User: The target is a PsbP C-terminal domain-containing protein from a Rhodanobacteraceae bacterium, possibly just one domain of it, and the binder is a nanobody.

Target: MKATARQFVFMTTLILLAALATPPVRAGGLTQVFYPSQDDTQFTVDVPSDWTLTPQGEEGAEDYFEVEGPNGLELSFRVVPGADIDAAVKDHIAYLKENFTDITLGESKETRINGMDAIILPAKGKDEEGVARDFGAGWFQLGGGAVGELWYNVDVSDSAGTAAAVAVLNSLKMP

Starting binder: DVQLVESGGGLVQPGGSLRLSCAASESISGSYRLAWYRQGPGEQRELVAVIRIRFRSRYADSVKGRFTISRDNAKNMVYLLMSNLRPEDTAVYYCNRGINGPWGQGTQVTVSS

Modelled complex:
Amino acid sequence: MKATARQFVFMTTLILLAALATPPVRAGGLTQVFYPSQDDTQFTVDVPSDWTLTPQGEEGAEDYFEVEGPNGLELSFRVVPGADIDAAVKDHIAYLKENFTDITLGESKETRINGMDAIILPAKGKDEEGVARDFGAGWFQLGGGAVGELWYNVDVSDSAGTAAAVAVLNSLKMP
Amino acid sequence: DVQLVESGGGLVQPGGSLRLSCAASESISGSYRLAWYRQGPGEQRELVAVIRIRFRSRYADSVKGRFTISRDNAKNMVYLLMSNLRPEDTAVYYCNRGINGPWGQGTQVTVSS
Repeated sequence: MKATARQFVFMTTLILLAALATPPVRAGGLTQVFYPSQDDTQFTVDVPSDWTLTPQGEEGAEDYFEVEGPNGLELSFRVVPGADIDAAVKDHIAYLKENFTDITLGESKETRINGMDAIILPAKGKDEEGVARDFGAGWFQLGGGAVGELWYNVDVSDSAGTAAAVAVLNSLKMP
Repeated sequence: DVQLVESGGGLVQPGGSLRLSCAASESISGSYRLAWYRQGPGEQRELVAVIRIRFRSRYADSVKGRFTISRDNAKNMVYLLMSNLRPEDTAVYYCNRGINGPWGQGTQVTVSS
């Protein structure tokens, strides 16, 4: 690892401190998110600890928990208002078409993830700069009739980011 | 379709601030994207800022840290708060829901000493 010269303008050396032998805490683990909160958890999601978490969206999107990963990876999740999955799917498609170009929907899949019935909808498109993006979305049958939603987009050339986003989606579970 | 009308432009000195407003003819609470674009003299229209329903706002690199987009669904308004303005920010500013038109009249911002 490269050290910067700024760090050493004041070191007379180095200090021979054993404290420097302790490796830094690595940011490679997972953080479990309890959504919407620890006191009222509808589902949990495991997110890489070095990704950026924003628990509350901006005006008009306050229901979403936002996650940013490497290379422009965007991921968000919520509990679907009124558990209206048909409206949520339509809203997702409209969102893609308003924010991206050349949207092509893949085939939806019904599956089970962590004991929940789920619907997965892939898509492809381009961002406003013309960069090709892959999209994934999932709708999960939760307890009490509630529905969870998670979606992401990732640069098509970022296979590691794709694998990480899929792992986050597959980690969604009831507590 | 929602009609969007821009206002709040004007003449301002370098380093100054201005808030642009975009009034919608109908509720914007169902809009998944609202954006500000600008077009300078002899230039192509460029994205300045976009507010989205599912992720944080994005900004052109040239305005990051100086401009803030926001929306007020109750008032059917979109705003662009511009601070530390520079002569290069001189343009007609347009508010739009989609990526490609239709475009309104816009509002002129002129940054000049």

Where do they meet?

Advisor: The site spans the target's strands around Y64–S76 and W151, a helical stretch at D91–N99, and loop residues F100, T101 and E128. Numbering runs sequentially along each chain, not by an antibody scheme. All structures and outcomes here are computed, not measured. Changes are always in the binder, and each variant is compared with the reference, the best design so far.

User: Does R54Y+R58K strengthen the binder's hold?

Advisor: No, predicted binding gets far weaker. In CDR2, R54 forms a salt bridge with target E149 and hydrogen-bonds to Y64 and H92, while R58 pairs with target E128 and E129. The variant has no reliable pose, so its contacts are unknown.

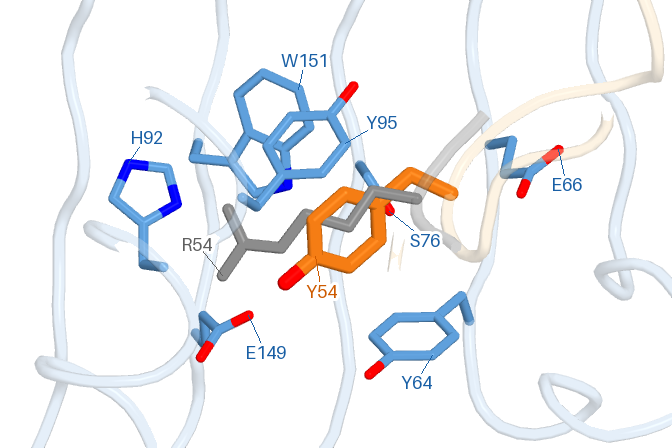
R54Y near target Y64, Y95 and E149, with the old side chain gray, the new one orange and target residues blue. Throughout, dashed lines are the polar contacts of just the one model drawn; the discussion ignores those that don't recur across predictions.

User: Is the interaction likely to be reinforced by R54Y alone?

Advisor: No, it is predicted to be badly undermined, with no dependable placement. Tyrosine could pack against target Y64, Y95 and W151 as arginine does, but in this background that apparently cannot offset the lost charge.

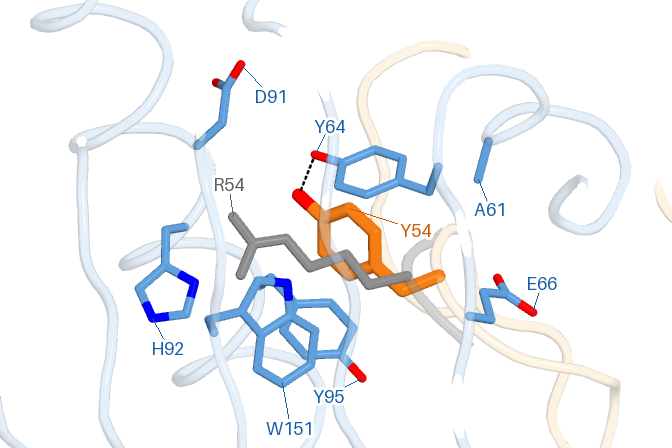
R54Y with target Y64, H92, Y95 and W151.

User: Would R56S bind weaker or stronger?

Advisor: Weaker, the prediction says, and the pose is uncertain. CDR2's R56 lies against target E68 and forms a salt bridge that short, neutral serine cannot supply.

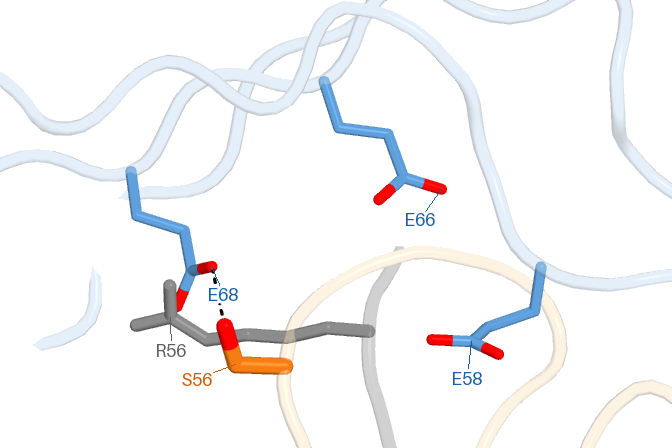
R56S with target E58, E66 and E68.

User: Is F55H+R56Y favourable?

Advisor: No, it is predicted to be very unfavourable, leaving no trustworthy pose. F55 rests on target E66, V67, E68 and E74. A more polar ring there, the missing charge at 56, or both could be responsible.

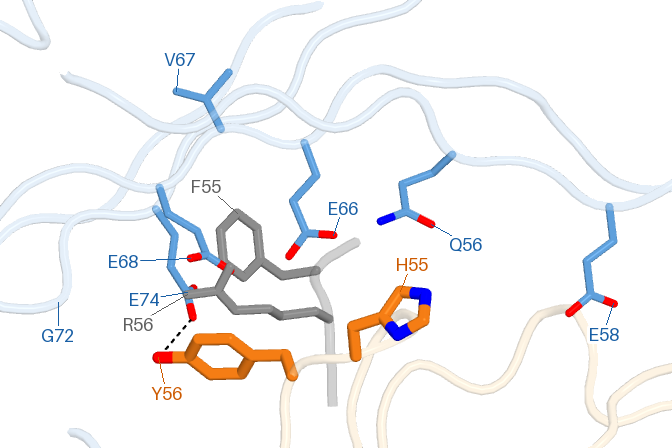
F55H+R56Y with target E66, V67, E68 and E74.

User: Which binds more strongly, R33Y+R54V or the reference?

Advisor: The reference, by a wide predicted margin. CDR1's R33 packs against target E98 and N99 and pairs with E128. The variant, which cannot be placed confidently, removes two positive charges and much of position 54's reach.

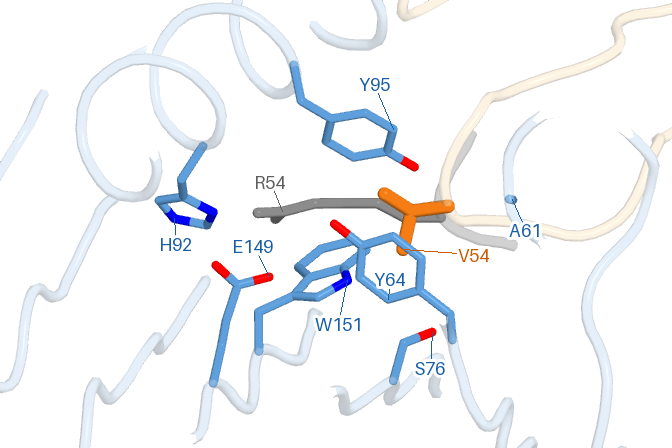
R54V laid onto the earlier design's pose, with target Y64, Y95 and W151.

User: After R54Y+R56S, does the binder bind more or less avidly?

Advisor: Far less avidly in the model, with no settled pose. Each change already hurts this reference alone, and together they remove the charged partners of target E149 and E68.

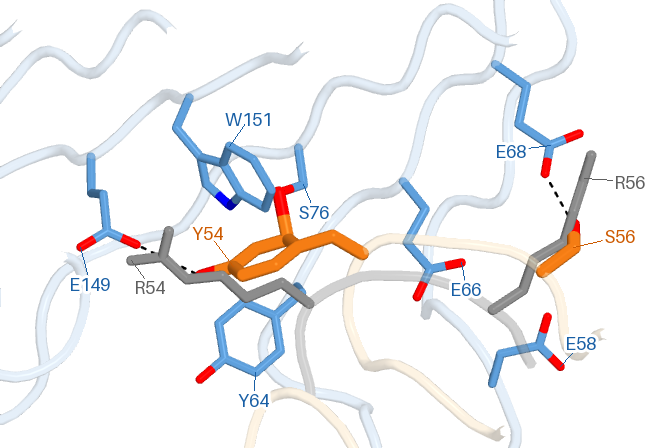
R54Y+R56S with target Y64, E68 and E149.

User: Does R54M+R56N strengthen binding?

Advisor: No, computed binding falls sharply and the placement is unreliable. Methionine keeps some length and asparagine can hydrogen-bond, but neither can restore those two salt bridges.

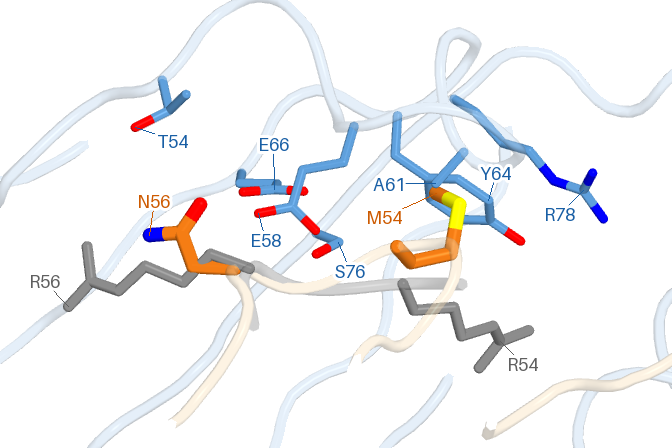
R54M+R56N laid onto the earlier design's pose, with target Y64, E66 and S76.

User: Is Y32N+R33F likely to reinforce the interaction?

Advisor: No, it is expected to undermine it severely, and no convincing pose emerges. CDR1's Y32 lies along the target helix at A94, Y95 and E98 and hydrogen-bonds to D91. Losing that ring, or R33's pairing with target E128, may loosen the loop.

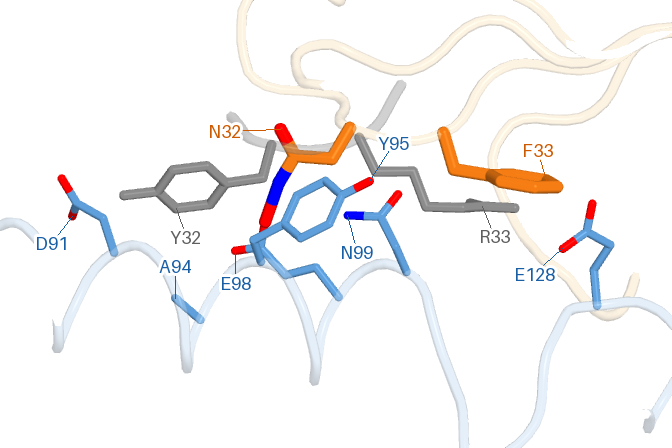
Y32N+R33F with target D91, Y95, E98 and E128.

User: Would R58E bind weaker or stronger?

Advisor: Much weaker, by prediction. The pose is unresolved, but the change would put a negative charge beside target E128 and E129, so repulsion is a plausible cause.

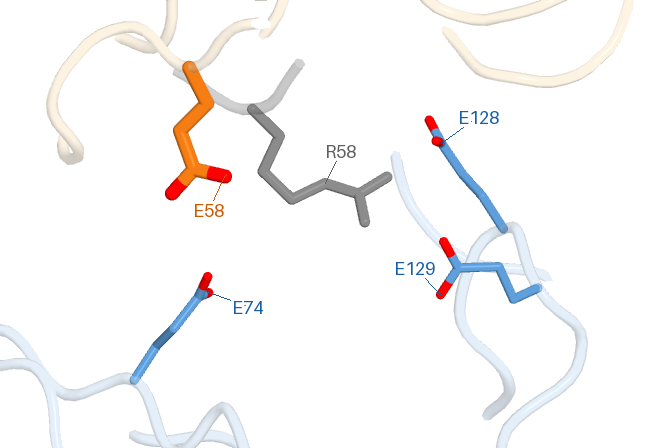
R58E with target E74, E128 and E129.

User: Is I53T+R58K favourable?

Advisor: Yes, it is predicted to be favourable and becomes the reference. In CDR2, I53 packs against target G60 and A61, whereas the smaller T53 only grazes them. K58 stays positive but gives up both salt bridges, and binder S57 loses its hydrogen bonds to target E58. R54 gains contact with target D91. These mostly thinner contacts do not explain the gain, and neither change can be credited alone.

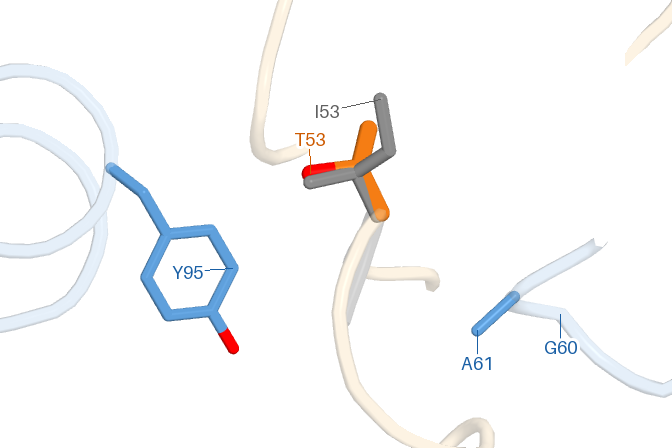
I53T with target G60, A61 and Y95.

User: How does R52F+R56F rank against the reference?

Advisor: The reference is predicted to bind far more strongly. CDR2's R52 pairs with target E74, and R56 with E68. The variant has no credible pose, perhaps because nonpolar rings leave those acids without partners.

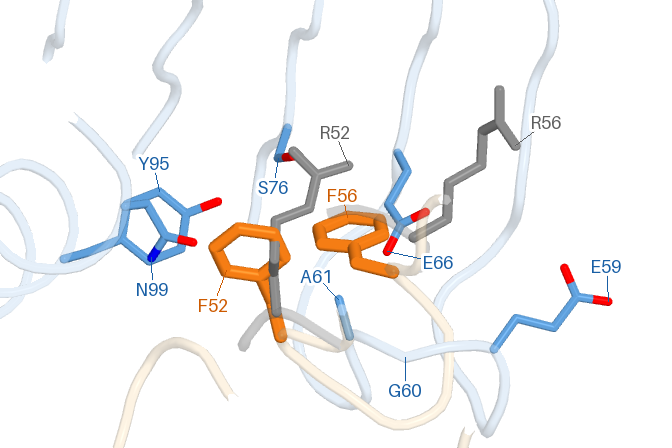
R52F+R56F laid onto the earlier design's pose, with target E66, S76, Y95 and N99.

User: After Y32H+R54Y, is binding more or less avid?

Advisor: More avid in the model, so this becomes the reference. H32 keeps the tyrosine's hydrogen bonds to the target helix and adds one to D91's backbone. Y54 gives up arginine's polar links, and its like-charge encounter with target R78, but still packs among target Y64, Y95 and W151. Binder T53 and F55 gain backbone hydrogen bonds to target Y64 and E66, respectively.

R54Y fares badly in the starting design, so its effect seems to depend on context. H32, the inherited T53 and K58, or some combination may let the ring fit.

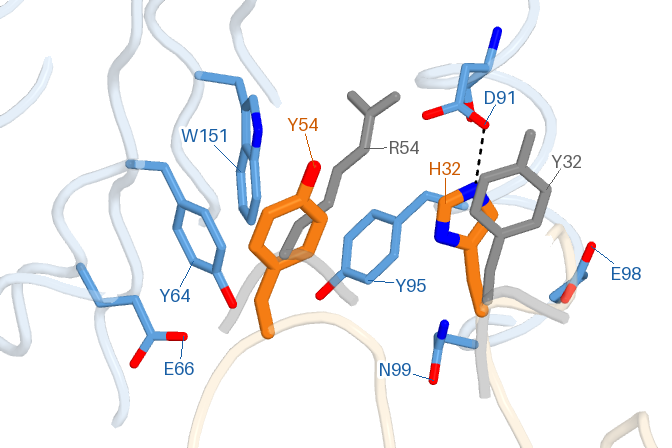
Y32H+R54Y with target Y64, D91, Y95 and W151.

User: Does R33I+Y54F strengthen the hold?

Advisor: No, predicted binding gets much weaker, without a clear pose. Isoleucine cannot pair with target E128, while phenylalanine keeps the ring and drops only a hydroxyl. That makes R33I the likelier cause, though the two are not separated.

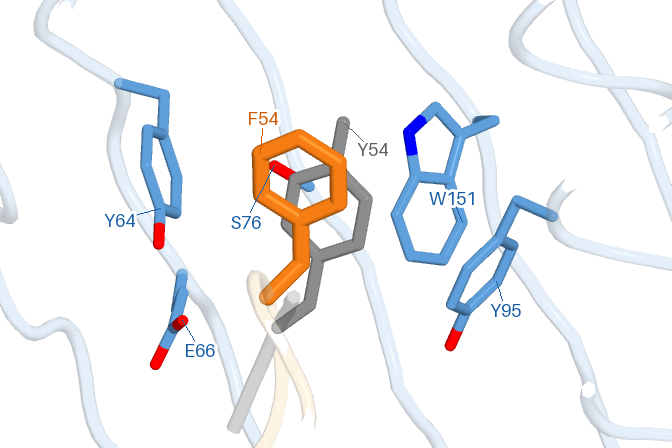
Y54F laid onto the earlier design's pose, with target Y64, Y95 and W151.

User: Is N100D likely to reinforce the interaction?

Advisor: No, predicted binding stays about the same, and the reference stands. CDR3's N100 has no lasting target contact, and aspartate only brushes target T101. Binder Y54 gains hydrogen bonds to target S76 and R78 while F55 loses contact with W151 and its backbone bond to E66, shifts that may cancel.

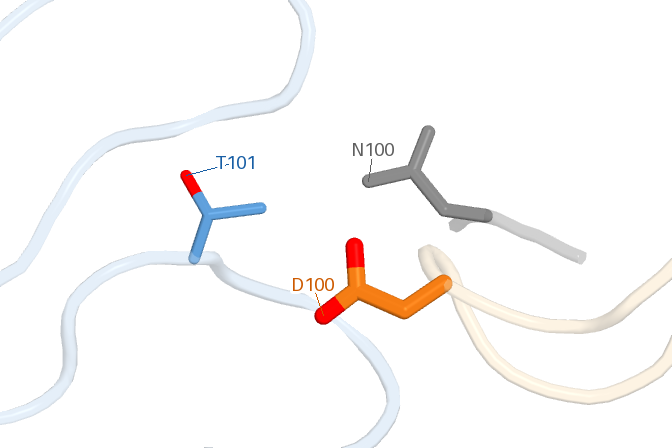
N100D with target T101.

User: Would H32K+F55L bind weaker or stronger?

Advisor: Far weaker, the model suggests, with the pose in doubt. Both flat rings go: H32 from the target helix, and F55 from target E66, E68, E74 and W151. Shape may matter more here than an added positive charge.

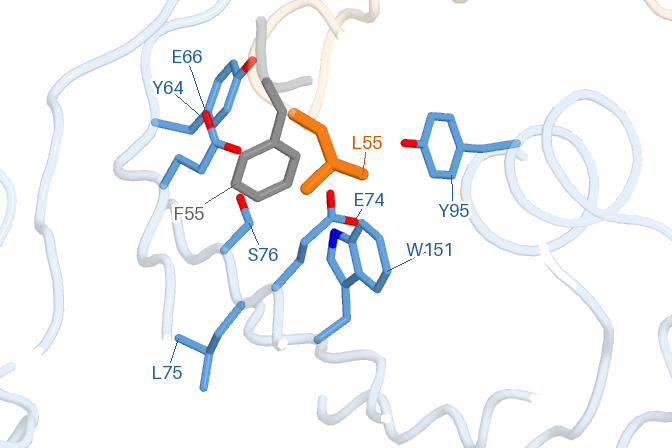
F55L with target E66, E74 and W151.

User: Is R56S favourable in the current reference?

Advisor: No, it is again predicted to be unfavourable. Serine hydrogen-bonds to target E66, but the E68 salt bridge disappears, along with the backbone bonds of binder T53 and F55. R56 may therefore help seat its neighbours.

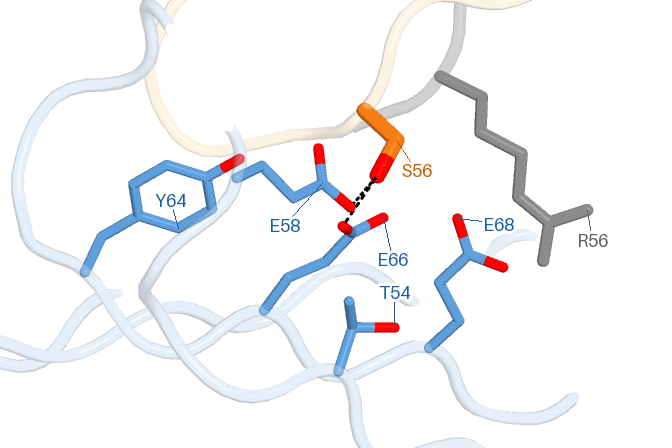
R56S with target Y64, E66 and E68.

User: Which ranks higher, T53M+I99Y or the reference?

Advisor: The reference, with far stronger predicted binding. T53 bonds through its backbone to target Y64, and CDR3's I99 nestles against target N99, F100, T101 and E128. Both replacements are larger and might crowd the interface, but no dependable pose confirms this.

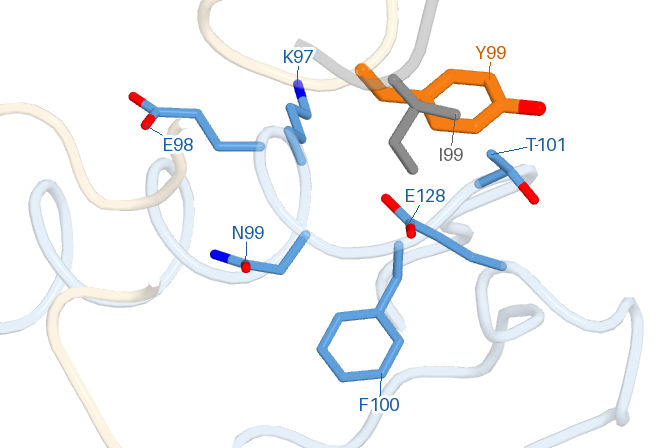
I99Y with target N99, F100, T101 and E128.

User: After S31A, is binding more or less avid?

Advisor: More avid, by prediction, and the change is kept. In CDR1, both serine and alanine make only glancing contact with target E98. However, binder I99 gains a backbone-to-backbone hydrogen bond with that residue, so the benefit may be indirect, through how the loops settle.

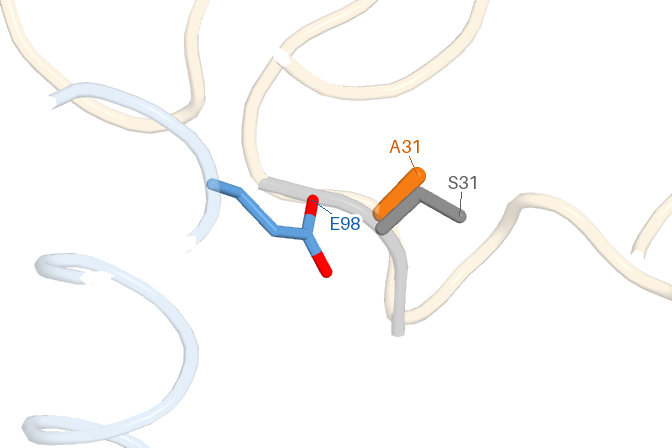
S31A with target E98.

User: Which design is best overall, and what does this target want?

Advisor: The best carries S31A+Y32H+I53T+R54Y+R58K. It has a confidently modelled interface and is predicted to bind far better than the start.

Final binder: DVQLVESGGGLVQPGGSLRLSCAASESISGAHRLAWYRQGPGEQRELVAVIRTYFRSKYADSVKGRFTISRDNAKNMVYLLMSNLRPEDTAVYYCNRGINGPWGQGTQVTVSS

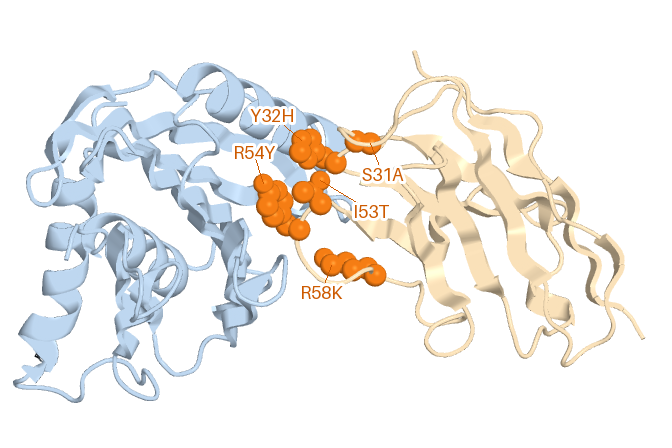
The whole final complex, with the target pale blue, the binder pale orange and side chains that differ from the start as orange spheres.

The predictions favor positive charges facing the target's acids: binder R33 at E128, R52 at E74, R56 at E68 and R97 at E98. The evidence is most direct for R56, since R33 and R52 change only alongside other residues and R97 is untested.

Between these charges, they favor rings: binder H32 against the target helix, F55 across the strand surface, and Y54 among target Y64, Y95 and W151, the last only in company with H32, T53 and K58. Compact binder residues A31, T53 and I99 accompany backbone hydrogen bonds to target Y64 and E98.

They argue against an acid at binder position 58, removing the charge at 56 and, less certainly, losing the rings at 32 and 55 or adding bulk at 53 and 99.